The target was a phytoene/squalene synthetase from Diptera, possibly a single domain of it.

Target sequence: MRLKFWEEAVDKIFSSKDVPIPEHPIAIELKNTTKECSLSKMYFHRLVKARRRFGNVSFLTVKELEDYAEQTNSSVYYLLLEAAGVKNIHADHAVSHLGKAQGISNIIRSLPYQRRNAIIPIPQETLLKHGVSQERIYRDQEKDKGVENCVFEIATIAHQHLAKARSLRDKIPQDCLQILLPAVAIDRYLERLRRANFHPSAKSVQKRDALLPLVLKWNRMRSKF

Starting nanobody, numbered sequentially along the chain: QVQLVESGGGSVQAGGSLRLSCAASGSTFSDYHMGWYRQAPGKQRELVAAIATDGTPVYADFVKGRFTISRDNAKNTVYLQMNSLKPEDTAVYYCKAQLPATQVTGEEYQYWGQGTQVTVSS

Predicted structure:
């Protein structure tokens, strides 16, 4: 339906042939951008595919969660590197991990808002490991120790990916370090989550990070993320 | 659209074995995670075992070691071998097909079979 429109539009926008593209403001701007930058069509297709499932995702394994996070989040960062003209394998690895950390953090952040007719977006293998029912929504079991352990497990995975991305700092071109600044926001979120005993519904986890703009500016000045 | 038909249920004495089969039709079977769930009277439905598109199995703790899930993509069939059956394994067993989160579908991302009764007598 509307997603099929964008699948076809992406193919037309990236065609080497001079084919008509949809008269949509976003499609026109993307075509103009492809004339000025070498952008990969594959990442746009990944993002379009991910939107078909938005709000309605289920995972069997942790690997599936990680693959989804890369498809939906790392793809954005790959496009930013391409737009900046950065061709560096260490930058690619760093944004791969950054996107996985971001995507898993977003899944955790979404748990308090799970719809009653949706499947809990924690991997089923993680739920089973901690004796948590997949038939109940997060809000109805959020204080159970098993659910805390599930959130701890996937938050640890997000933190491990974040740590791997940050470990590559010295191998990445300095002029692209700003693309990786979201690592600071993710780190601060995961710390608030840890202090709240892995309860994403806690007010301290959901509140705005009022100091984040200053922290981002400080890390940018230090050429760090 | 995927249709799932379970078979192989029935009655068995404690300690016995059964093999459940679930035949899929109407779509590309290899694209789906396949799973077995069960529901005893008055209880919530619970995952028994699942097998990913790549063949990776996942088992509930209460059946690990006694049950084995497998898939045959050429036959569009998933199996649950149940050994050392106990009376508490008595339930209706359901087959489920679930599209991975990274895959695209038109309208439905999961499908259920009608269920097959397993009864384990003491």
């Amino acid at each position: 339906m509307r997603l099929k429109f964008w699948e076809e539009a992406v193919d037309k926008i990236f065609s080497s042939k001079d084919v008509p593209i949809p008269e949509h403001p976003i499609a026109i701007e993307l075509k103009n951008t492809t004339k000025e930058c070498s952008l990969s069509k594959m990442y746009f297709h990944r993002l379009v595919k991910a939107r078909r499932r938005f709000g309605n995702v289920s995972f069997l394994t942790v690997k599936e969660l990680e693959d989804y996070a890369e498809q939906t989040n790392s793809s954005v960062y790959y496009l930013l590197l391409e737009a900046a003209g950065v061709k560096n394998i260490h930058a690619d690895h760093a944004v791969s991990h950054l996107g996985k950390a971001q995507g898993i953090s977003n899944i955790i952040r979404s748990l308090p808002y799970q719809r009653r007719n949706a499947i809990i977006p924690i991997p089923q293998e993680t739920l089973l490991k901690h004796g948590v029912s997949q038939e109940r929504i997060y809000r109805d079991q959020e204080k159970d120790k098993g659910v805390e352990n599930c959130v701890f497990e996937i938050a640890t995975i997000a933190h491990q990916h974040l740590a791997k991305a940050r470990s590559l700092r010295d191998k990445i071109p300095q002029d692209c370090l700003q693309i990786l600044l979201p690592a600071v926001a993710i780190d601060r979120y995961l710390e608030r989550l840890r202090r709240a005993n892995f309860h994403p519904s806690a007010k301290s986890v959901q509140k705005r990070d009022a100091l984040l703009p200053l922290v981002l500016k400080w890390n940018r000045m230090r050429s760090k993320f | 659209q995927v249709q799932l038909v379970e078979s192989g249920g029935g009655s068995v004495q404690a300690g016995g074995s059964l093999r459940l089969s679930c035949a899929a039709s109407g779509s590309t079977f290899s694209d789906y995670h396949m799973g077995w769930y069960r529901q005893a009277p008055g209880k919530q439905r619970e995952l028994v075992a699942a097998i990913a598109t790549d063949g990776t199995p996942v088992y509930a703790d209460f059946v690990k070691g006694r049950f084995t899930i497998s898939r045959d993509n050429a036959k569009n069939t998933v199996y649950l071998q149940m050994n050392s059956l106990k009376p508490e394994d008595t339930a209706v067993y359901y087959c489920k097909a679930q599209l991975p989160a990274t895959q695209v579908t038109g309208e439905e991302y999961q499908y259920w079979g009608q269920g097959t009764q397993v009864t384990v007598s003491s």

All the structures and binding outcomes here were computed rather than measured.

We began with two mutations in the binder's CDR3, T102V and Q110Y. Compared with the starting design, our parent sequence, the predicted outcome was a loss. Valine still lay against target D67, Y68 and Q71, but the backbone hydrogen bond to Q71 disappeared. That may have outweighed the new tyrosine's closer contact with target I119.

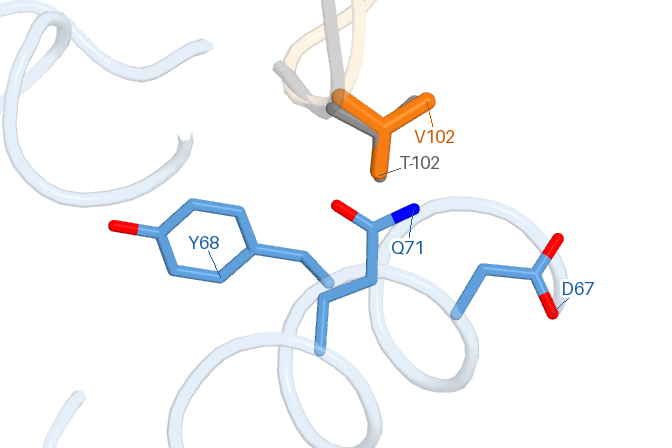
T102V beside target D67, Y68 and Q71, with the old side chain gray, the new one orange and target residues blue. Only one of the repeated predictions is pictured each time, with dashes for its possible hydrogen bonds; some don't hold up in repeat predictions, and the text doesn't count them.

The next step paired V58T in CDR2 with Q103Y in CDR3, and the predicted advantage went heavily to the parent sequence. There, binder V58 rested on target L60 and E125, while the backbone of binder Q103 hydrogen-bonded to target R53. The variant could not be placed reliably, so neither mutation could be singled out.

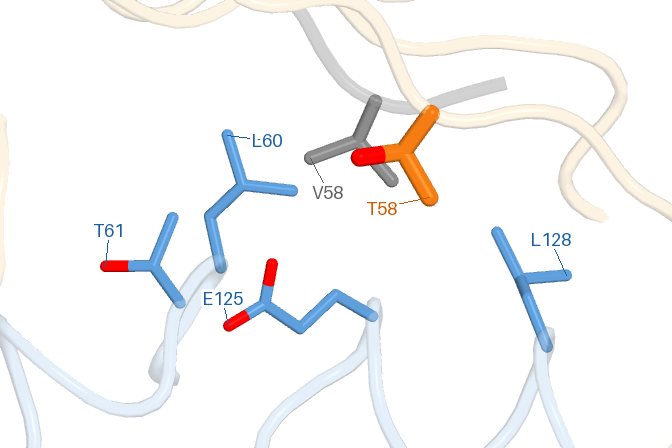
V58T with target L60, T61, E125 and L128.

Introducing A52E into CDR2 sharply decreased predicted affinity. Alanine had only grazed target L60. Glutamate packed against L60 and hydrogen-bonded to its neighbor T61, but it also brought a negative charge close to target E64. Repulsion probably cost more than the added contacts were worth.

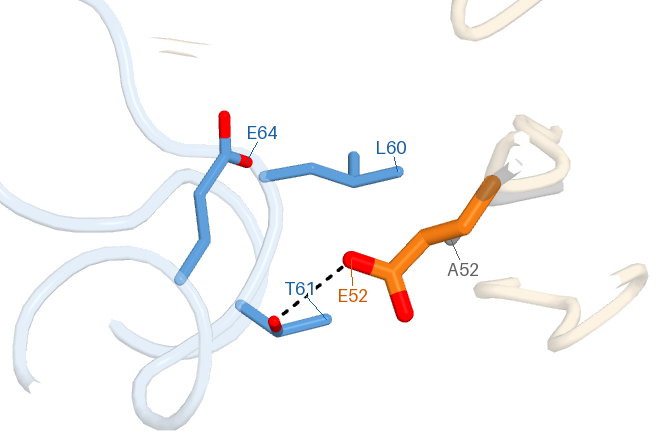
A52E with target L60, T61 and E64.

With H33K in CDR1 and Q110K in CDR3, the binder was predicted to grip far worse. Its H33 had leaned on target L60 and E64 and hydrogen-bonded to the latter, while its Q110 hardly reached target I119. Lysine might seem a natural partner for that glutamate, but no trustworthy pose emerged to show what either lysine did.

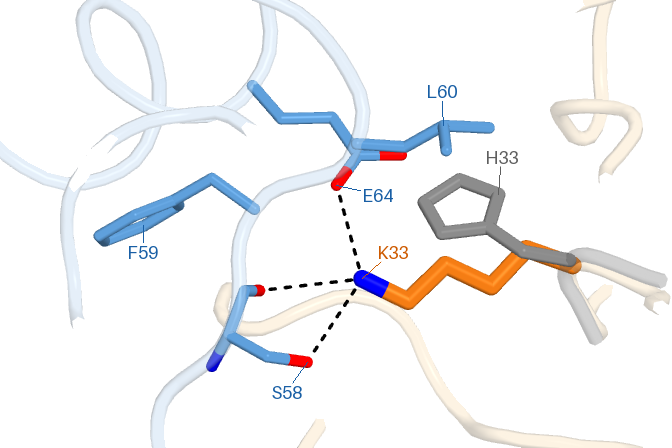
H33K with target S58, F59, L60 and E64.

For T102I and Y109L, both in CDR3, the computed outcome against the parent sequence was a loss. Leucine kept the tyrosine's contacts with target R53 and N56. Isoleucine, like valine earlier, preserved the packing but gave up the backbone hydrogen bond to target Q71. Perhaps threonine helped position the loop, though neither replacement was tested alone.

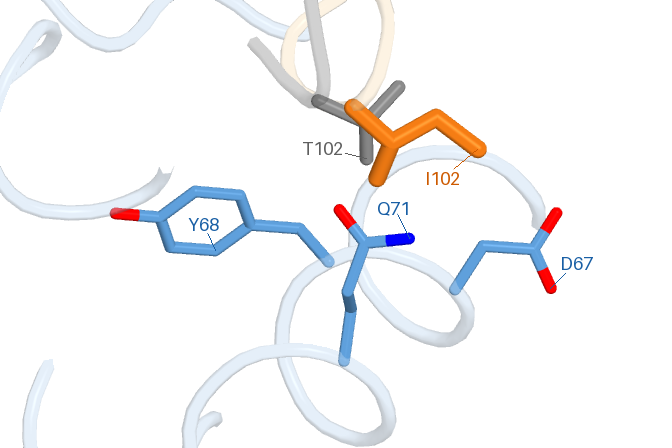
T102I with target D67, Y68 and Q71.

Then came P100K in CDR3, and the predicted advantage went to the variant, which became the parent sequence. Both residues hydrogen-bonded to target R53 through the backbone, so the contacts did not explain the gain. Relaxing proline's constraint, or adding positive charge in the vicinity of target E64, might have helped.

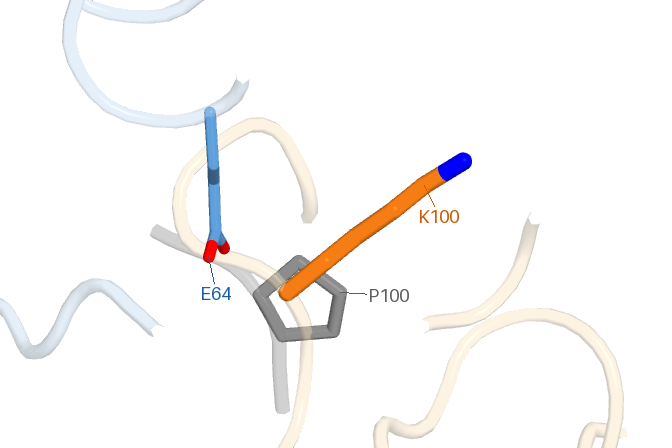
P100K with target E64.

Introducing A52F in CDR2 and V104Q in CDR3 greatly decreased expected affinity. Binder A52 had sat at the edge of target L60, and binder V104 against target K49, R52 and R53. A phenyl ring may have been too bulky, but without a dependable model of the complex, that remained a guess.

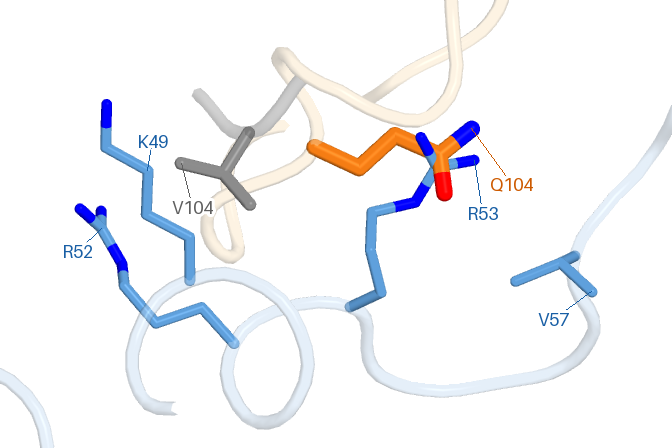
V104Q laid onto the parent's pose, with target K49, R52, R53 and V57.

With Q103V and V104R in CDR3, the modelled grip was far worse. Arginine hydrogen-bonded to the backbone of target K49 and R52, but put its positive charge near that of R52. Binder positions 102 and 103 lost their backbone bonds to target Q71 and R53, and binder A101 left target Y68. Although binder V58 picked up target L128, the pattern suggested an unsettled CDR3.

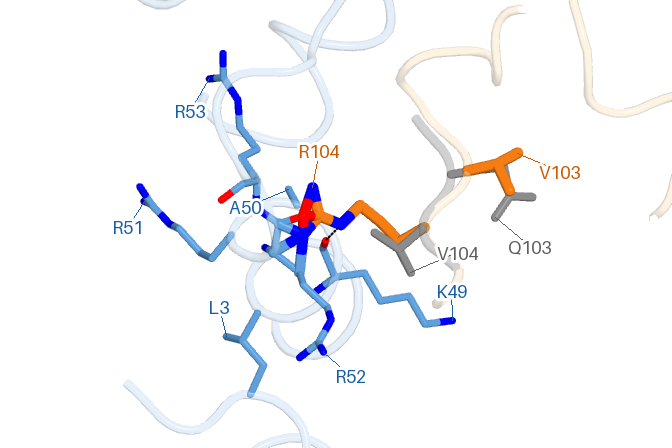
V104R and Q103V with target L3 and K49 through R53.

For V104A alone, the predicted outcome was a wash, and the parent sequence stayed. Alanine held on to target K49 and R52 while letting go of R53. Apparently valine's extra methyl groups contributed little here.

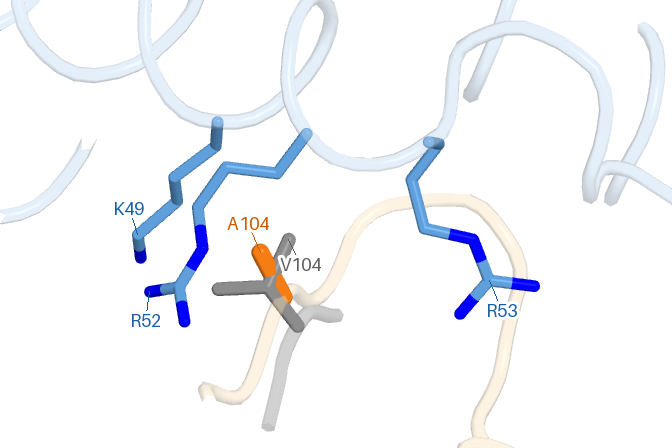
V104A with target K49, R52 and R53.

Still in CDR3, L99G with G106D left the parent sequence far ahead in predicted binding. Both positions had made only glancing contact, and the aspartate found no stable partner. Yet backbone hydrogen bonds vanished from binder K100 and Q103 to target R53, and from binder T102 to target Q71. Glycine's flexibility may have loosened the whole loop.

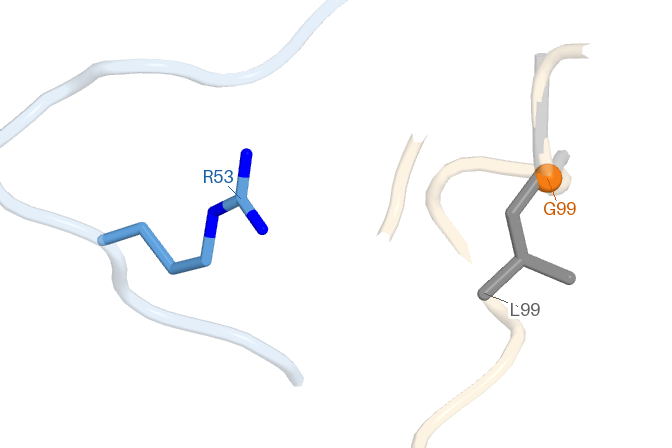
L99G with target R53.

Introducing L99I and G106N at the same positions left predicted affinity essentially unchanged, and neither was kept. Isoleucine brushed target R53 as leucine had, plausibly preserving the loop's shape. Asparagine added a hydrogen bond to target R52, with no evident net benefit.

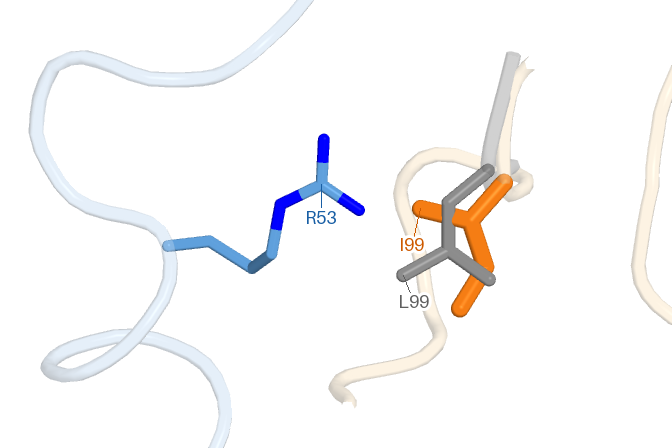
L99I with target R53.

With V58I in CDR2, the binder was expected to grip about the same. The longer side chain extended its packing from target L60 and E125 to Q124 and L128, and binder Q98 gained a hydrogen bond to target S58. Touching more of the target was not enough, and valine stayed.

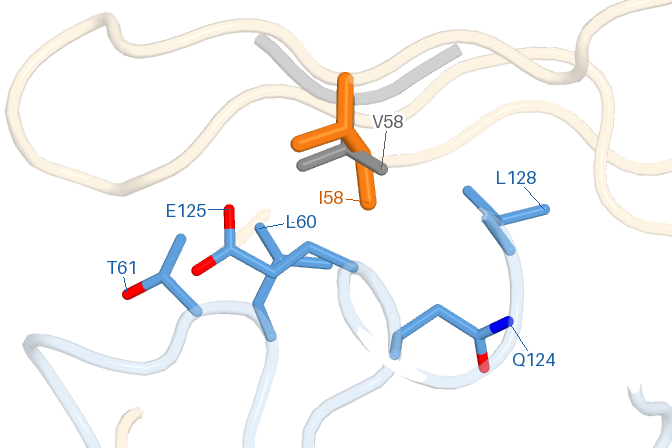
V58I with target L60, Q124, E125 and L128.

The next step combined H33N in CDR1 with G106D in CDR3, and the predicted outcome was a gain. Asparagine no longer packed against target E64, but kept the hydrogen bond to it and the contact with target L60. Where glycine had skimmed target R52, aspartate formed salt bridges to target K4 and R52. Binder T56 also met target T61.

Charge pairing was an attractive explanation, although the mutations were not separated. The same aspartate had found no partner alongside L99G, so its value probably depended on the loop around it. Both mutations entered the parent sequence.

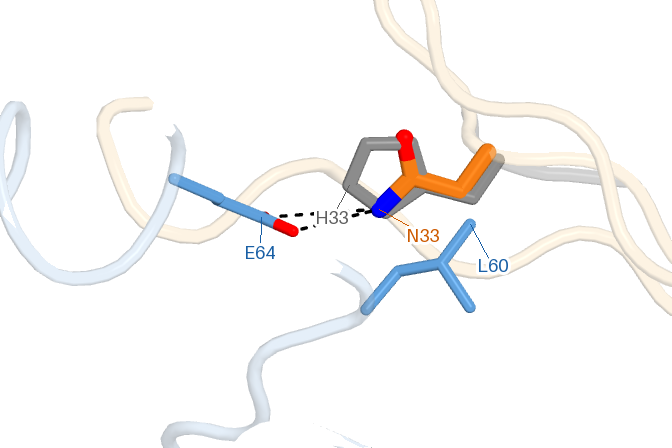
H33N with target L60 and E64.

When K100H and V104A in CDR3 were set against that parent sequence, the computed advantage went to the variant, and both were carried forward. Histidine retained the backbone bond to target R53 and added packing against target E64. Alanine traded target R53 for L3, while staying on K49 and R52.

Nearby, binder Q103 gained a hydrogen bond to target K49, and binder D106 one to the backbone of target L3. In exchange, binder T56 and T102 came away from target T61 and Y68, and binder A101 lost a backbone bond to target R53. Since V104A had been neutral in an earlier background, the histidine or the combination was the likelier cause.

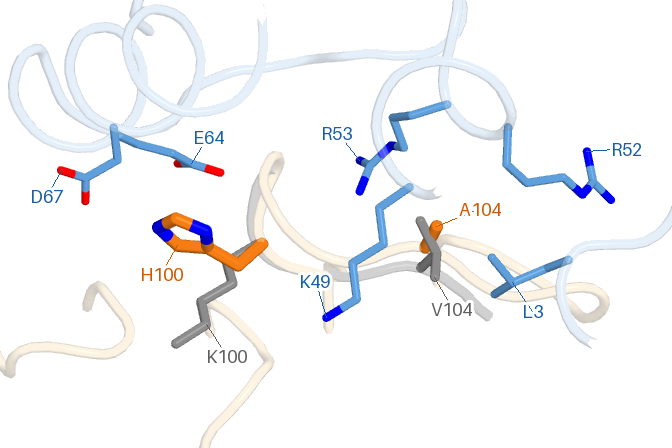
V104A and K100H with target L3, K49, R52, R53, E64 and D67.

Introducing Y109W into CDR3 left modelled affinity about where it was. The larger ring reached target R52 as well as R53 and N56, and binder A104 touched target R53. Tyrosine seemingly covered this surface well enough, and it was retained.

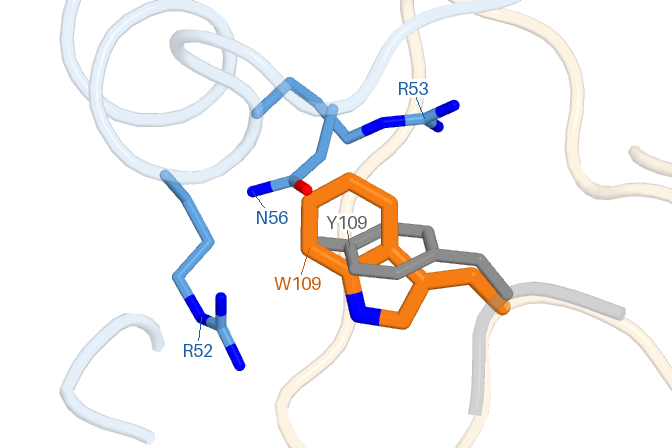
Y109W with target R52, R53 and N56.

With A50L in CDR2 and Y109T in CDR3, the binder was predicted to grip worse. Leucine added target Q124 to alanine's contact with L60, and binder L47 reached target L128. Threonine, however, lost the ring's hold on target R53 and N56, and binder Q103 lost its bond to target K49. Aromatic rings stack well against arginine, so removing one was a plausible cost.

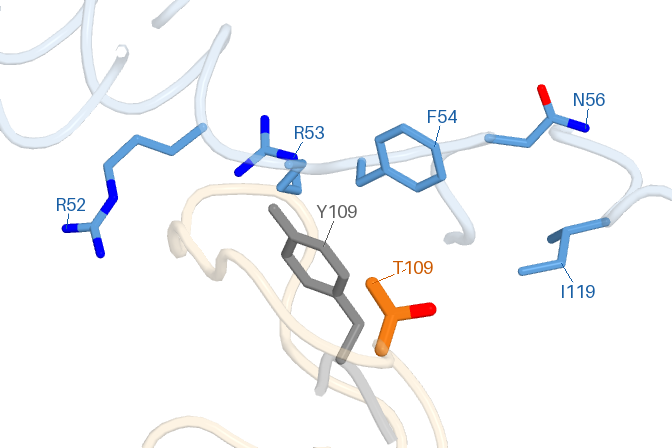
Y109T with target R52, R53, N56 and I119.

For Y59L in CDR2 and L99P in CDR3, the computed outcome against the parent sequence was a loss. Binder position 59 scarcely met target L128 either way. With proline, position 99 lost its backbone bond to target R53, while binder A104 lost its packing, and D106 its hydrogen bond, with target L3. Proline may have bent the loop at a cost that new contacts by binder L47, Q98 and Y109 could not repay.

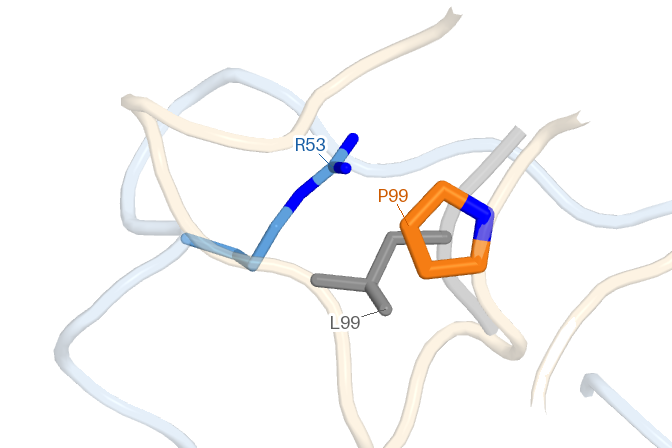
L99P with target R53.

The best design overall therefore carried H33N, P100H, V104A and G106D, and was predicted to bind far better than the starting nanobody, with a confidently modelled interface.

Final sequence: QVQLVESGGGSVQAGGSLRLSCAASGSTFSDYNMGWYRQAPGKQRELVAAIATDGTPVYADFVKGRFTISRDNAKNTVYLQMNSLKPEDTAVYYCKAQLHATQATDEEYQYWGQGTQVTVSS

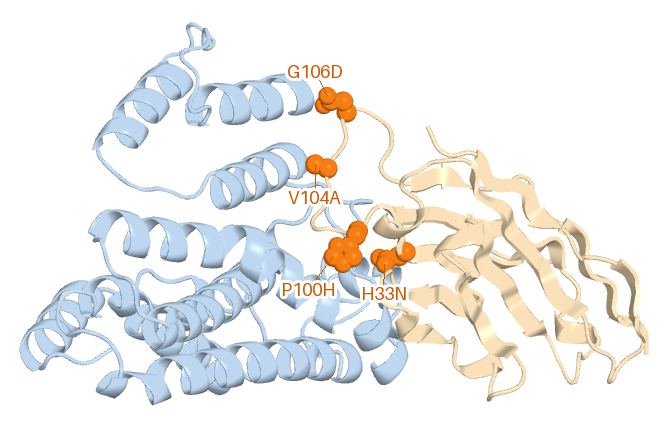
The whole final complex, with the target pale blue, the binder pale orange and side chains that differ from the start as orange spheres.

So what did this target want? Above all, the predictions favored a CDR3 whose backbone could hydrogen-bond to target R53, E64 and Q71. On the binder, that went with leucine or isoleucine at 99, histidine at 100, threonine at 102 and glutamine at 103, with the unchanged A101 tucked against target F59, E64 and Y68. Alanine sufficed at 104, an acidic residue at 106 paired with target R2 and R52 in the final model, and an aromatic ring at 109 covered target R53 and N56.

Outside that loop, the models favored modest side chains around target L60: binder A50, A52, valine or isoleucine at 58, and a hydrogen-bond donor such as asparagine at 33 for target E64. The binder's framework L47 added contact with target Q124.

The predictions argued against placing like charges together, as with glutamate at binder position 52 and probably arginine at 104. More tentatively, because these came in paired mutations, they argued against glycine or proline at 99, purely hydrophobic replacements at 102, and losing the ring at 109. Extra contacts alone were a poor guide, and the favored designs matched the target's local charges while keeping most of the CDR3 backbone bonds in place.